The target was the bacterial ribonuclease VapC, the toxin of a toxin–antitoxin pair. Its binding site comprised hydrophobic and polar side chains on several helices and an adjoining loop rich in charged residues.

Target sequence: MSGLKYILDTNIIIGLLKANPTAIALAESVRLDLGECAISQITRMELLGCKGISEAEESSIHQFLACCVVLMIDETVECEAIRFRKHSSLKLPDAIIAATAQVHNLNLLSLDERLVSQYERAVKDNR

Starting minibinder, 63 residues: QNYALLYKILFSFLRDMGKAKSKEDIEKAKREFEEEFEKNRSKFSERMIRFFESNAESIIASN

Predicted starting complex, target first:
């Protein structure tokens, strides 16, 4: 999976699919390339498990996911997610995303500023 | 450089390809993408065009 630069969470993916101006601006700021994108297995669960999702929305999500690399929650990611849970206020899904980003040395791309702040602090503290 | 407009066009294409159920739907999605892109071509540098052609090909290959 050489060439991966970004891990995307649920909110940025939904934002891009809905052409949300803030999401588009963020993609523009980093020159987002679909070939460089990963998502966590937990993010796939959140997207496809969304209550009340339409068939059209689900199809769009599947197409987006097909362009990305899905990163599994393995023992290494699990270990780092446990550490994030102990040392931050991140909820478990966010801790898994942050752990995945750290394990794979990826930039976290999200509209959730709290998640981004916690991840950036964790990366700084553990270098 | 108007990467925001290119991203809007790109993700509209992604949505249309995702919900396409037939070869006709796929060809319609491709035509609409090409039309919207060509309509705005003068706003894009050649580098921007090549960048998004690569991403459009990824969407096609993933369908």

In the starting model, Tyr7, Phe11 and Leu14 on the binder's first helix covered a patch including target Leu16, Ile24, Leu34 and Phe64, while its third helix ran from target Asp33 to Ala66. All structures and binding effects described here were computed, and experiments would be needed to confirm them.

Trial 1 combined Y3F, K21E and S62R, and predicted binding was sharply down. Binder Tyr3 had hydrogen-bonded to target Arg31, loop residue Lys21 had formed a salt bridge with target Glu55, and Ser62 had bonded to the backbone of target Ala66. The variant could not be placed reliably, leaving the cause unresolved.

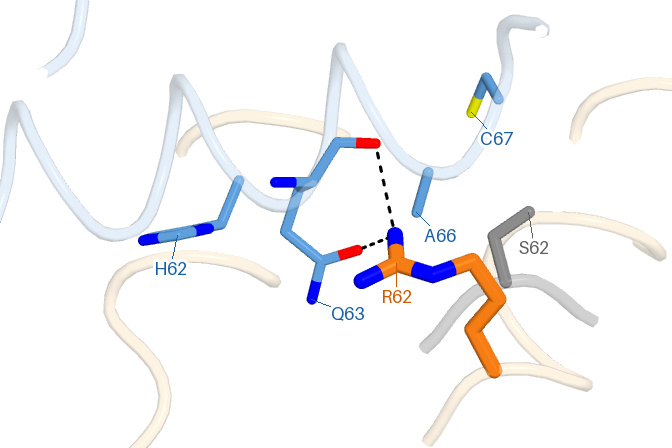
S62R is shown with the old side chain in gray, the new one in orange and target His62, Gln63, Ala66 and Cys67 in blue. Throughout, dashed lines are the polar contacts of just the one model drawn; the text goes by what most predictions agree on, which may be fewer bonds.

In trial 2, the computed binding call for A4R, F51Q and S62H was a gain. On the first helix, Arg4 formed a salt bridge with target Glu28, which alanine had only grazed. On the third, Gln51 kept phenylalanine's contact with target Asp33 and added a hydrogen bond to the backbone of target Leu32. Binder His62 traded serine's hydrogen bond for packing against target His62 as well as Ala66. Nearby, binder Asn55 switched its hydrogen bond from the target's Leu34 backbone to Asp33. The contributions were inseparable, and the triple mutant became the current lead.

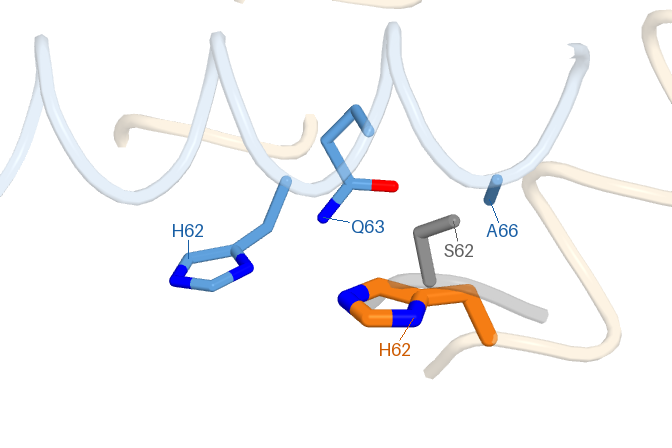
S62H is shown near target His62, Gln63 and Ala66, with the old binder superposed on the new pose.

In trial 3, predicted affinity for the R4L, R15H and N55D variant fell steeply. No dependable pose emerged. Leucine could not keep Arg4's salt bridge to target Glu28, and aspartate put a negative charge where Asn55 had bonded to target Asp33. Either could have hurt, as could disturbing Arg15's bond to the backbone of target Leu17.

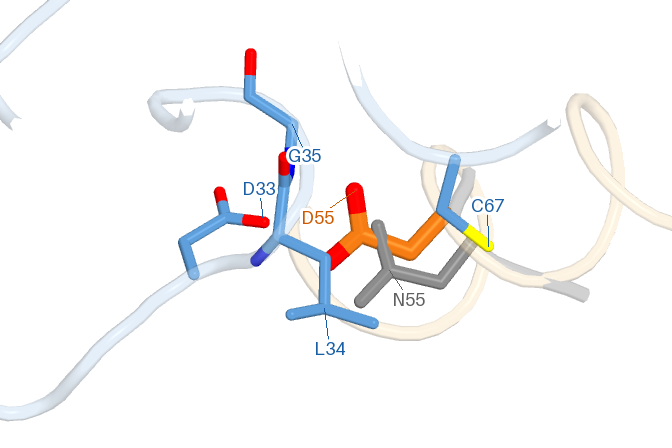
N55D is overlaid on the earlier pose beside target Asp33, Leu34 and Cys67.

Trial 4 introduced L14I, which was predicted to stabilize the complex. On the first helix, leucine had rested against target Gln63 and Phe64; isoleucine met target Ser60 and Phe64, and binder Leu10 gained contact with target Leu34. Because the two side chains are isomers, shape probably mattered more than hydrophobicity. This variant became the current lead.

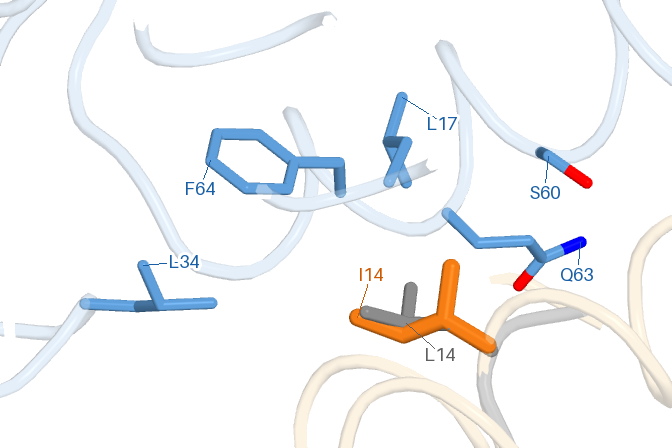
L14I is shown among target Leu34, Ser60, Gln63 and Phe64.

On the prediction for trial 5, Y3V, F11M and N55M would make binding much weaker. Binder Tyr3 had lain against target Glu28 and Arg31, Phe11 against target Leu16, Ile24, Leu34 and Phe64, and Asn55 had bonded to target Asp33. Losing two rings and an amide together may have removed too much, although the new contacts could not be established.

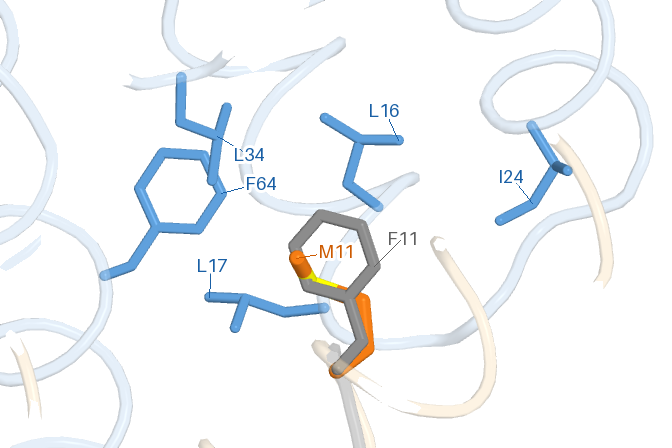
F11M is shown facing target Leu16, Ile24, Leu34 and Phe64.

With F11L, S58W and I59F in trial 6, the binder's affinity was expected to fall substantially. Besides shrinking binder residue 11, the mutations put large rings at two third-helix positions that had touched target Cys67. Crowding was plausible, but the pose was too uncertain to show it.

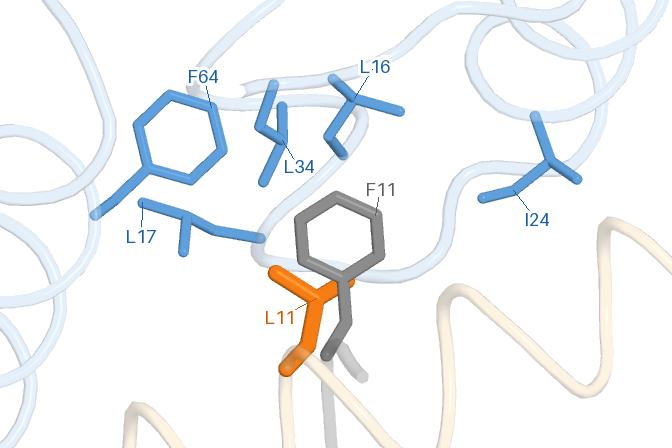
F11L is shown with target Leu16, Ile24, Leu34 and Phe64.

Trial 7 combined Q1G, F11L and H62A, and predicted binding was flat. Of phenylalanine's partners, Leu11 kept only target Leu16. Ala62 gave up histidine's packing against target His62 and Ala66, and the binder's first residue remained at the margin of the interface. These losses appeared tolerable, but the mutations were not retained.

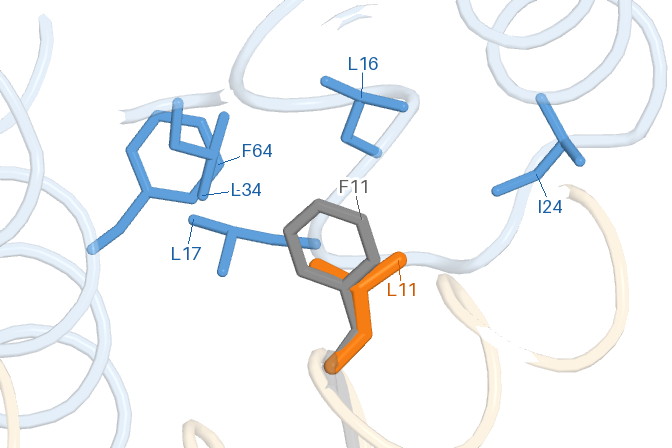
F11L is shown near target Leu16, Leu17, Ile24 and Phe64.

In trial 8, the computed call for Y7R was a large loss. On the first helix, Tyr7 had nestled among target Ile24, Ala27, Glu28 and Leu32, hydrogen-bonding to the backbones of Ala27 and Leu32. The arginine variant had no reliable placement. A flexible cation apparently could not replace a rigid ring tipped with a hydroxyl, even beside an acidic residue.

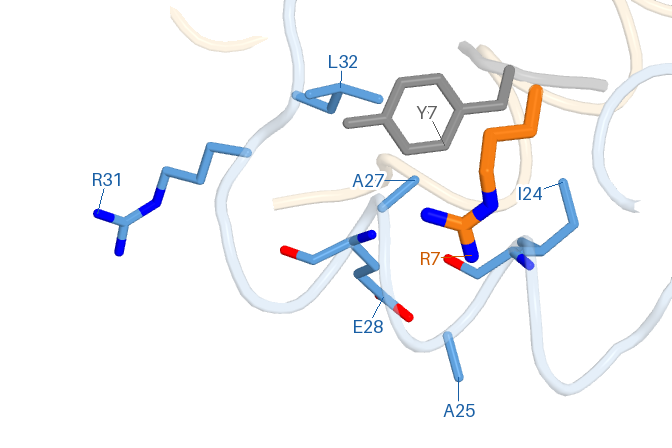
Y7R is overlaid on the earlier pose among target Ile24, Ala27, Glu28 and Leu32.

In trial 9, predicted affinity for the Q51Y variant dropped sharply. Tyrosine still touched target Asp33 but lacked glutamine's hydrogen bond to the backbone of target Leu32, and binder Leu10 lost contact with target Leu34. This suggested that the loop's exposed backbone was better served by a well-placed amide than by aromatic packing.

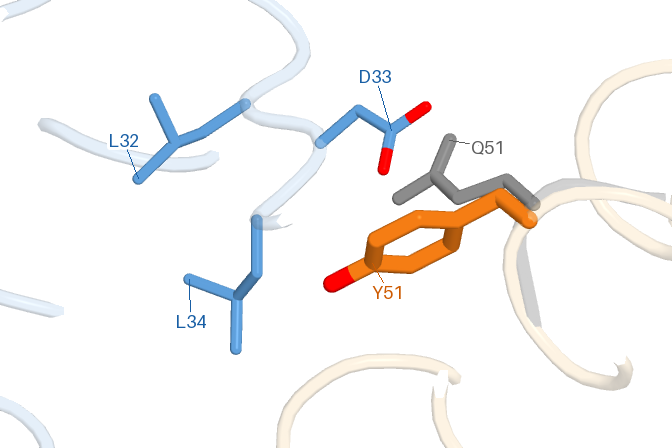
Q51Y is shown beside target Leu32, Asp33 and Leu34.

Trial 10 introduced F11N, G18A and N55L, which greatly destabilized the modelled complex. Asn11 brought a polar group to a hydrophobic patch, Ala18 added a methyl near target Ser59 and Ser60, and Leu55 could not keep the side-chain bond to target Asp33. Without a trustworthy pose, these remained possible explanations only.

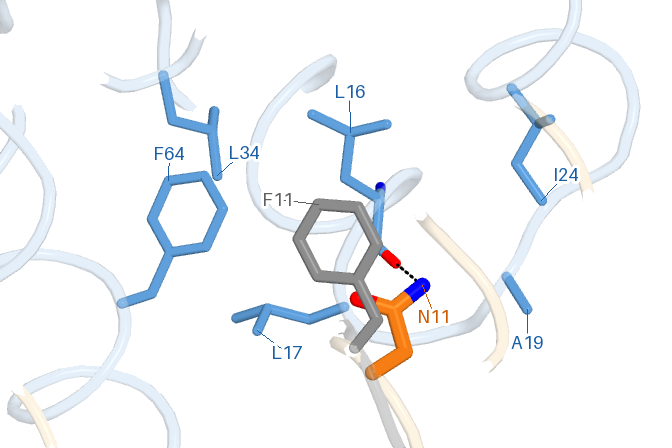
F11N is shown facing target Leu16, Ile24, Leu34 and Phe64.

On the prediction for trial 11, K21P would make binding far weaker. Binder Lys21 had no persistent target contact in the current lead, so contacts did not explain the result. Proline may have distorted the loop after the first helix, but the variant's pose was unresolved.

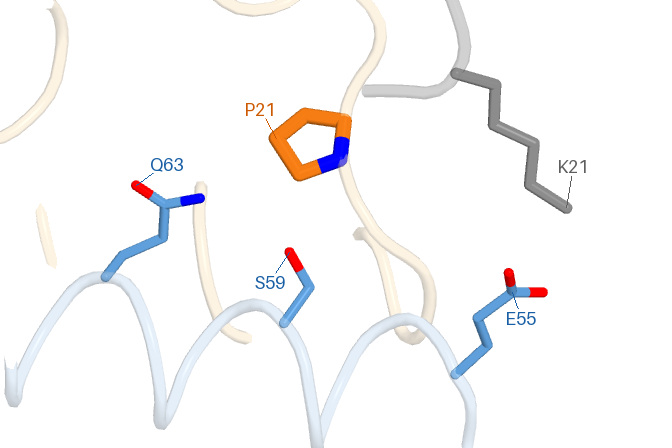
K21P is overlaid on the earlier pose near target Glu55, Ser59 and Gln63.

With F11L alone in trial 12, affinity was expected to hold steady. Leucine again kept target Leu16 while relinquishing Ile24, Leu34 and Phe64, implying that a smaller hydrophobic side chain sufficed. The current lead was unchanged.

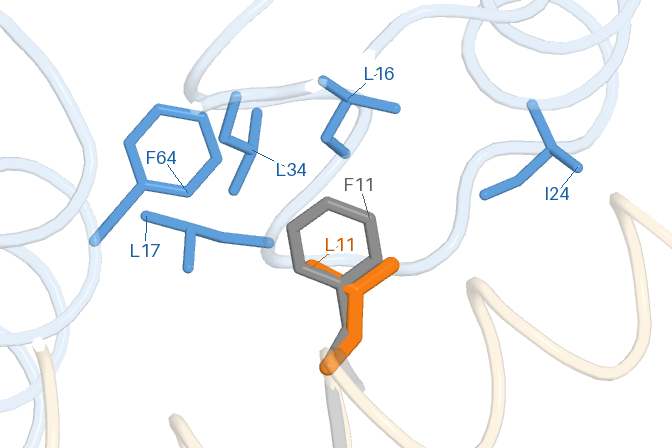
F11L is shown beside target Leu16, Ile24, Leu34 and Phe64.

Trial 13 combined L10F, I14T and R15I, and predicted binding was far down. Along the first helix, Phe10 maintained contact with target Leu34, Thr14 kept target Phe64 but exchanged Ser60 for Gln63, and Ile15 leaned on target Leu17 without bonding to its backbone. Added polarity at binder position 14 may have been costly, though it was not tested alone.

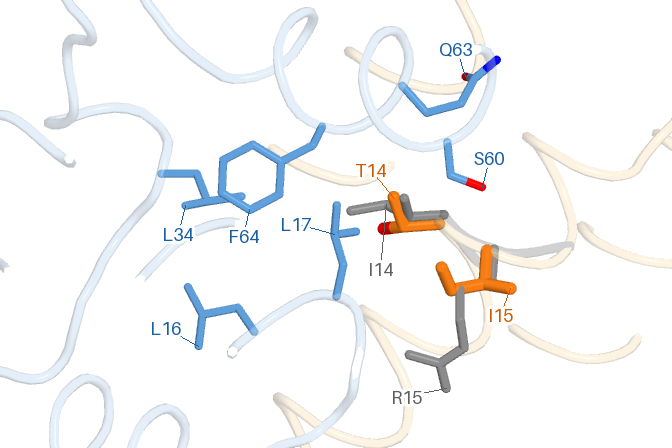
I14T and R15I are shown with target Leu17, Ser60, Gln63 and Phe64.

In trial 14, the computed binding call for Q1S was no change. The N-terminal glutamine had only brushed target Arg31, whereas serine bonded to target Glu28 through both backbone and side chain. Binder Tyr3 lost its contact with that glutamate, perhaps offsetting the new bonds, and the current lead stood.

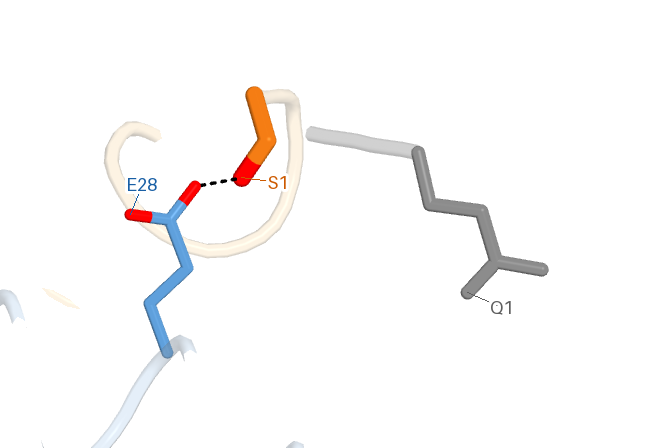
Q1S is shown beside target Glu28, with the old binder superposed on the new pose.

In trial 15, predicted affinity for the R15T variant stayed about the same. Threonine scarcely reached target Leu17 and Ser60, so arginine's hydrogen bond to the Leu17 backbone seemed dispensable. The mutation was not kept.

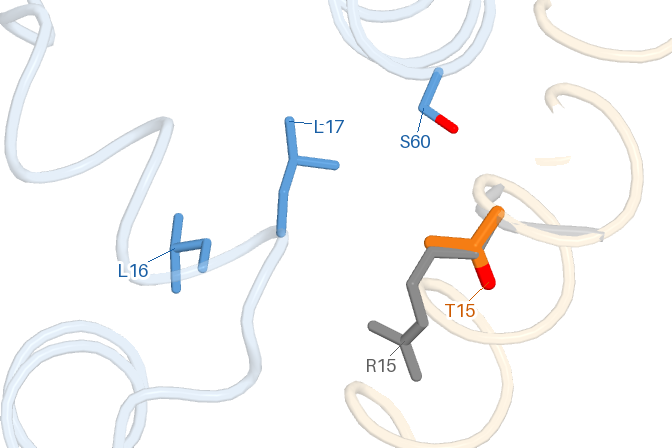
R15T is shown near target Leu16, Leu17 and Ser60.

Trial 16 introduced I14M, which was predicted to destabilize the complex. Methionine kept target Phe64 but met Gln63 in place of Ser60, and binder Leu10 and Phe11 both lost target Leu34. Leucine and threonine had also missed target Ser60, suggesting that this position suited isoleucine's combination of hydrophobic bulk and branching near the backbone.

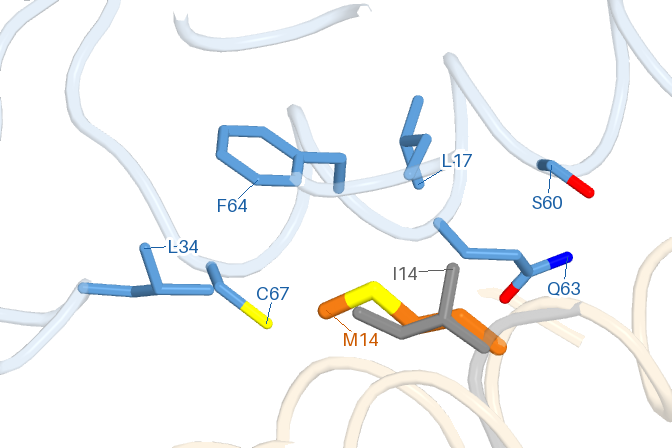
I14M is shown among target Leu34, Ser60, Gln63 and Phe64.

On the prediction for trial 17, Q1I, Y7R and I14R would make binding much weaker. The variant could not be positioned with confidence. Losing binder Tyr7 had been damaging by itself, and Arg14 additionally brought charge to the position facing target Phe64. Any effect of replacing the peripheral Gln1 of the binder was obscured.

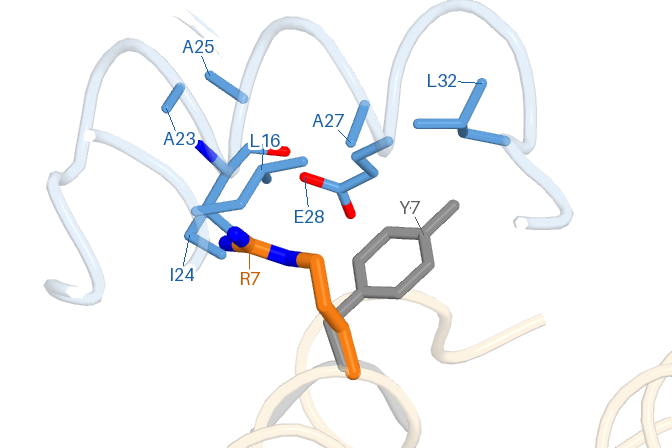
Y7R is overlaid on the earlier pose near target Ile24, Ala27, Glu28 and Leu32.

With Q1S, F11L and R15H in trial 18, affinity was expected to rise. Ser1 bonded to target Glu28, and Leu11 retained only target Leu16. His15 preserved arginine's bond to the backbone of target Leu17 while also packing against that residue, and binder Arg4 gained contact with target Ile24. Q1S and F11L had each been neutral alone, which pointed to histidine or a combined effect, but R15H was never isolated. All three entered the current lead.

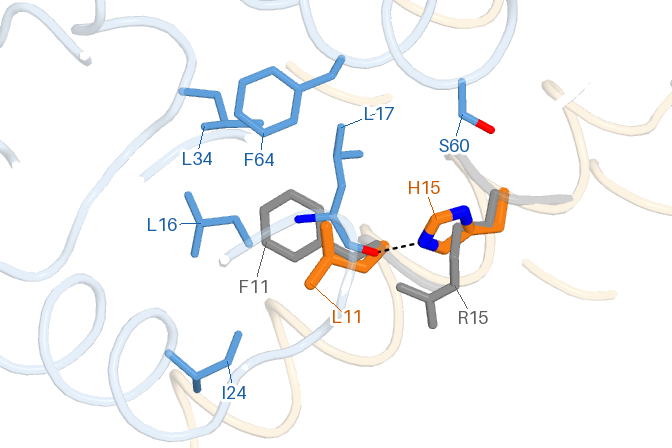
F11L and R15H are shown with target Leu16, Leu17, Ile24 and Phe64.

Trial 19 combined R4Y, K19M and N55Y, and predicted binding was down. Tyr4 kept target Ile24 but forfeited the salt bridge to Glu28, and binder Tyr7 lost target Ala27 while gaining a bond to the target's Leu16 backbone. Met19 settled against target Ala56, which lysine had hardly reached, and Tyr55 kept the bond to target Asp33 while adding contacts with Leu34 and Cys67. The additions apparently did not compensate for the losses.

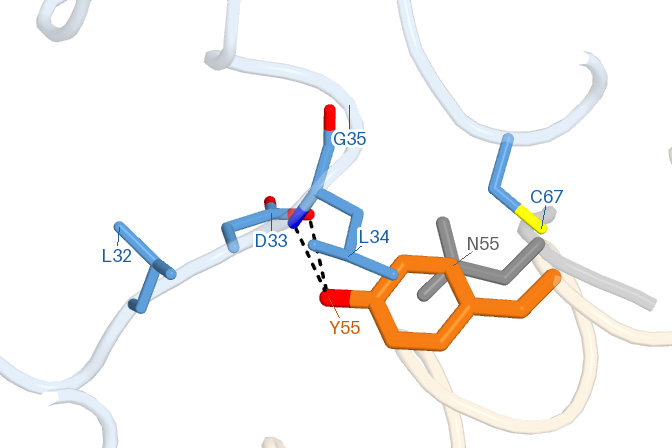
N55Y is shown beside target Asp33, Leu34 and Cys67.

The best design overall came from trial 18. It carried Q1S, A4R, F11L, L14I, R15H, F51Q and S62H, had a confidently modelled interface, and was predicted to bind far better than the starting design.

Final sequence: SNYRLLYKILLSFIHDMGKAKSKEDIEKAKREFEEEFEKNRSKFSERMIRQFESNAESIIAHN

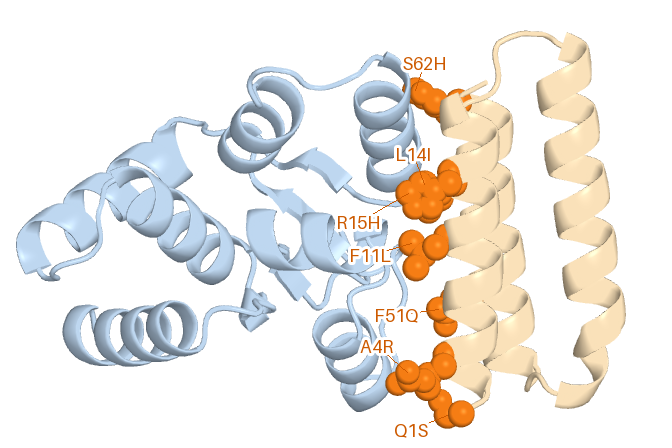
The final complex is shown with the target in pale blue, the binder in pale orange and side chains differing from the start as orange spheres.

Taken together, the predictions favored a binder with tyrosine at position 7 to pack against the target and bond to its Ala27 and Leu32 backbone, isoleucine at 14 against target Ser60 and Phe64, and glutamine at 51 to bond to the target's loop backbone. Single mutations supported each of these. Evidence from combined mutations also favored arginine at 4 opposite target Glu28, histidine at 15 against target Leu17, and asparagine at 55 beside target Asp33. Binder position 11 accepted phenylalanine or leucine, and positions 1, 15 and 62 tolerated small side chains. The predictions argued against arginine at binder position 7, methionine at 14, proline at 21 and tyrosine at 51 and, less certainly, against polar residues at 11 or 14, a negative charge at 55 and large rings at 58 and 59.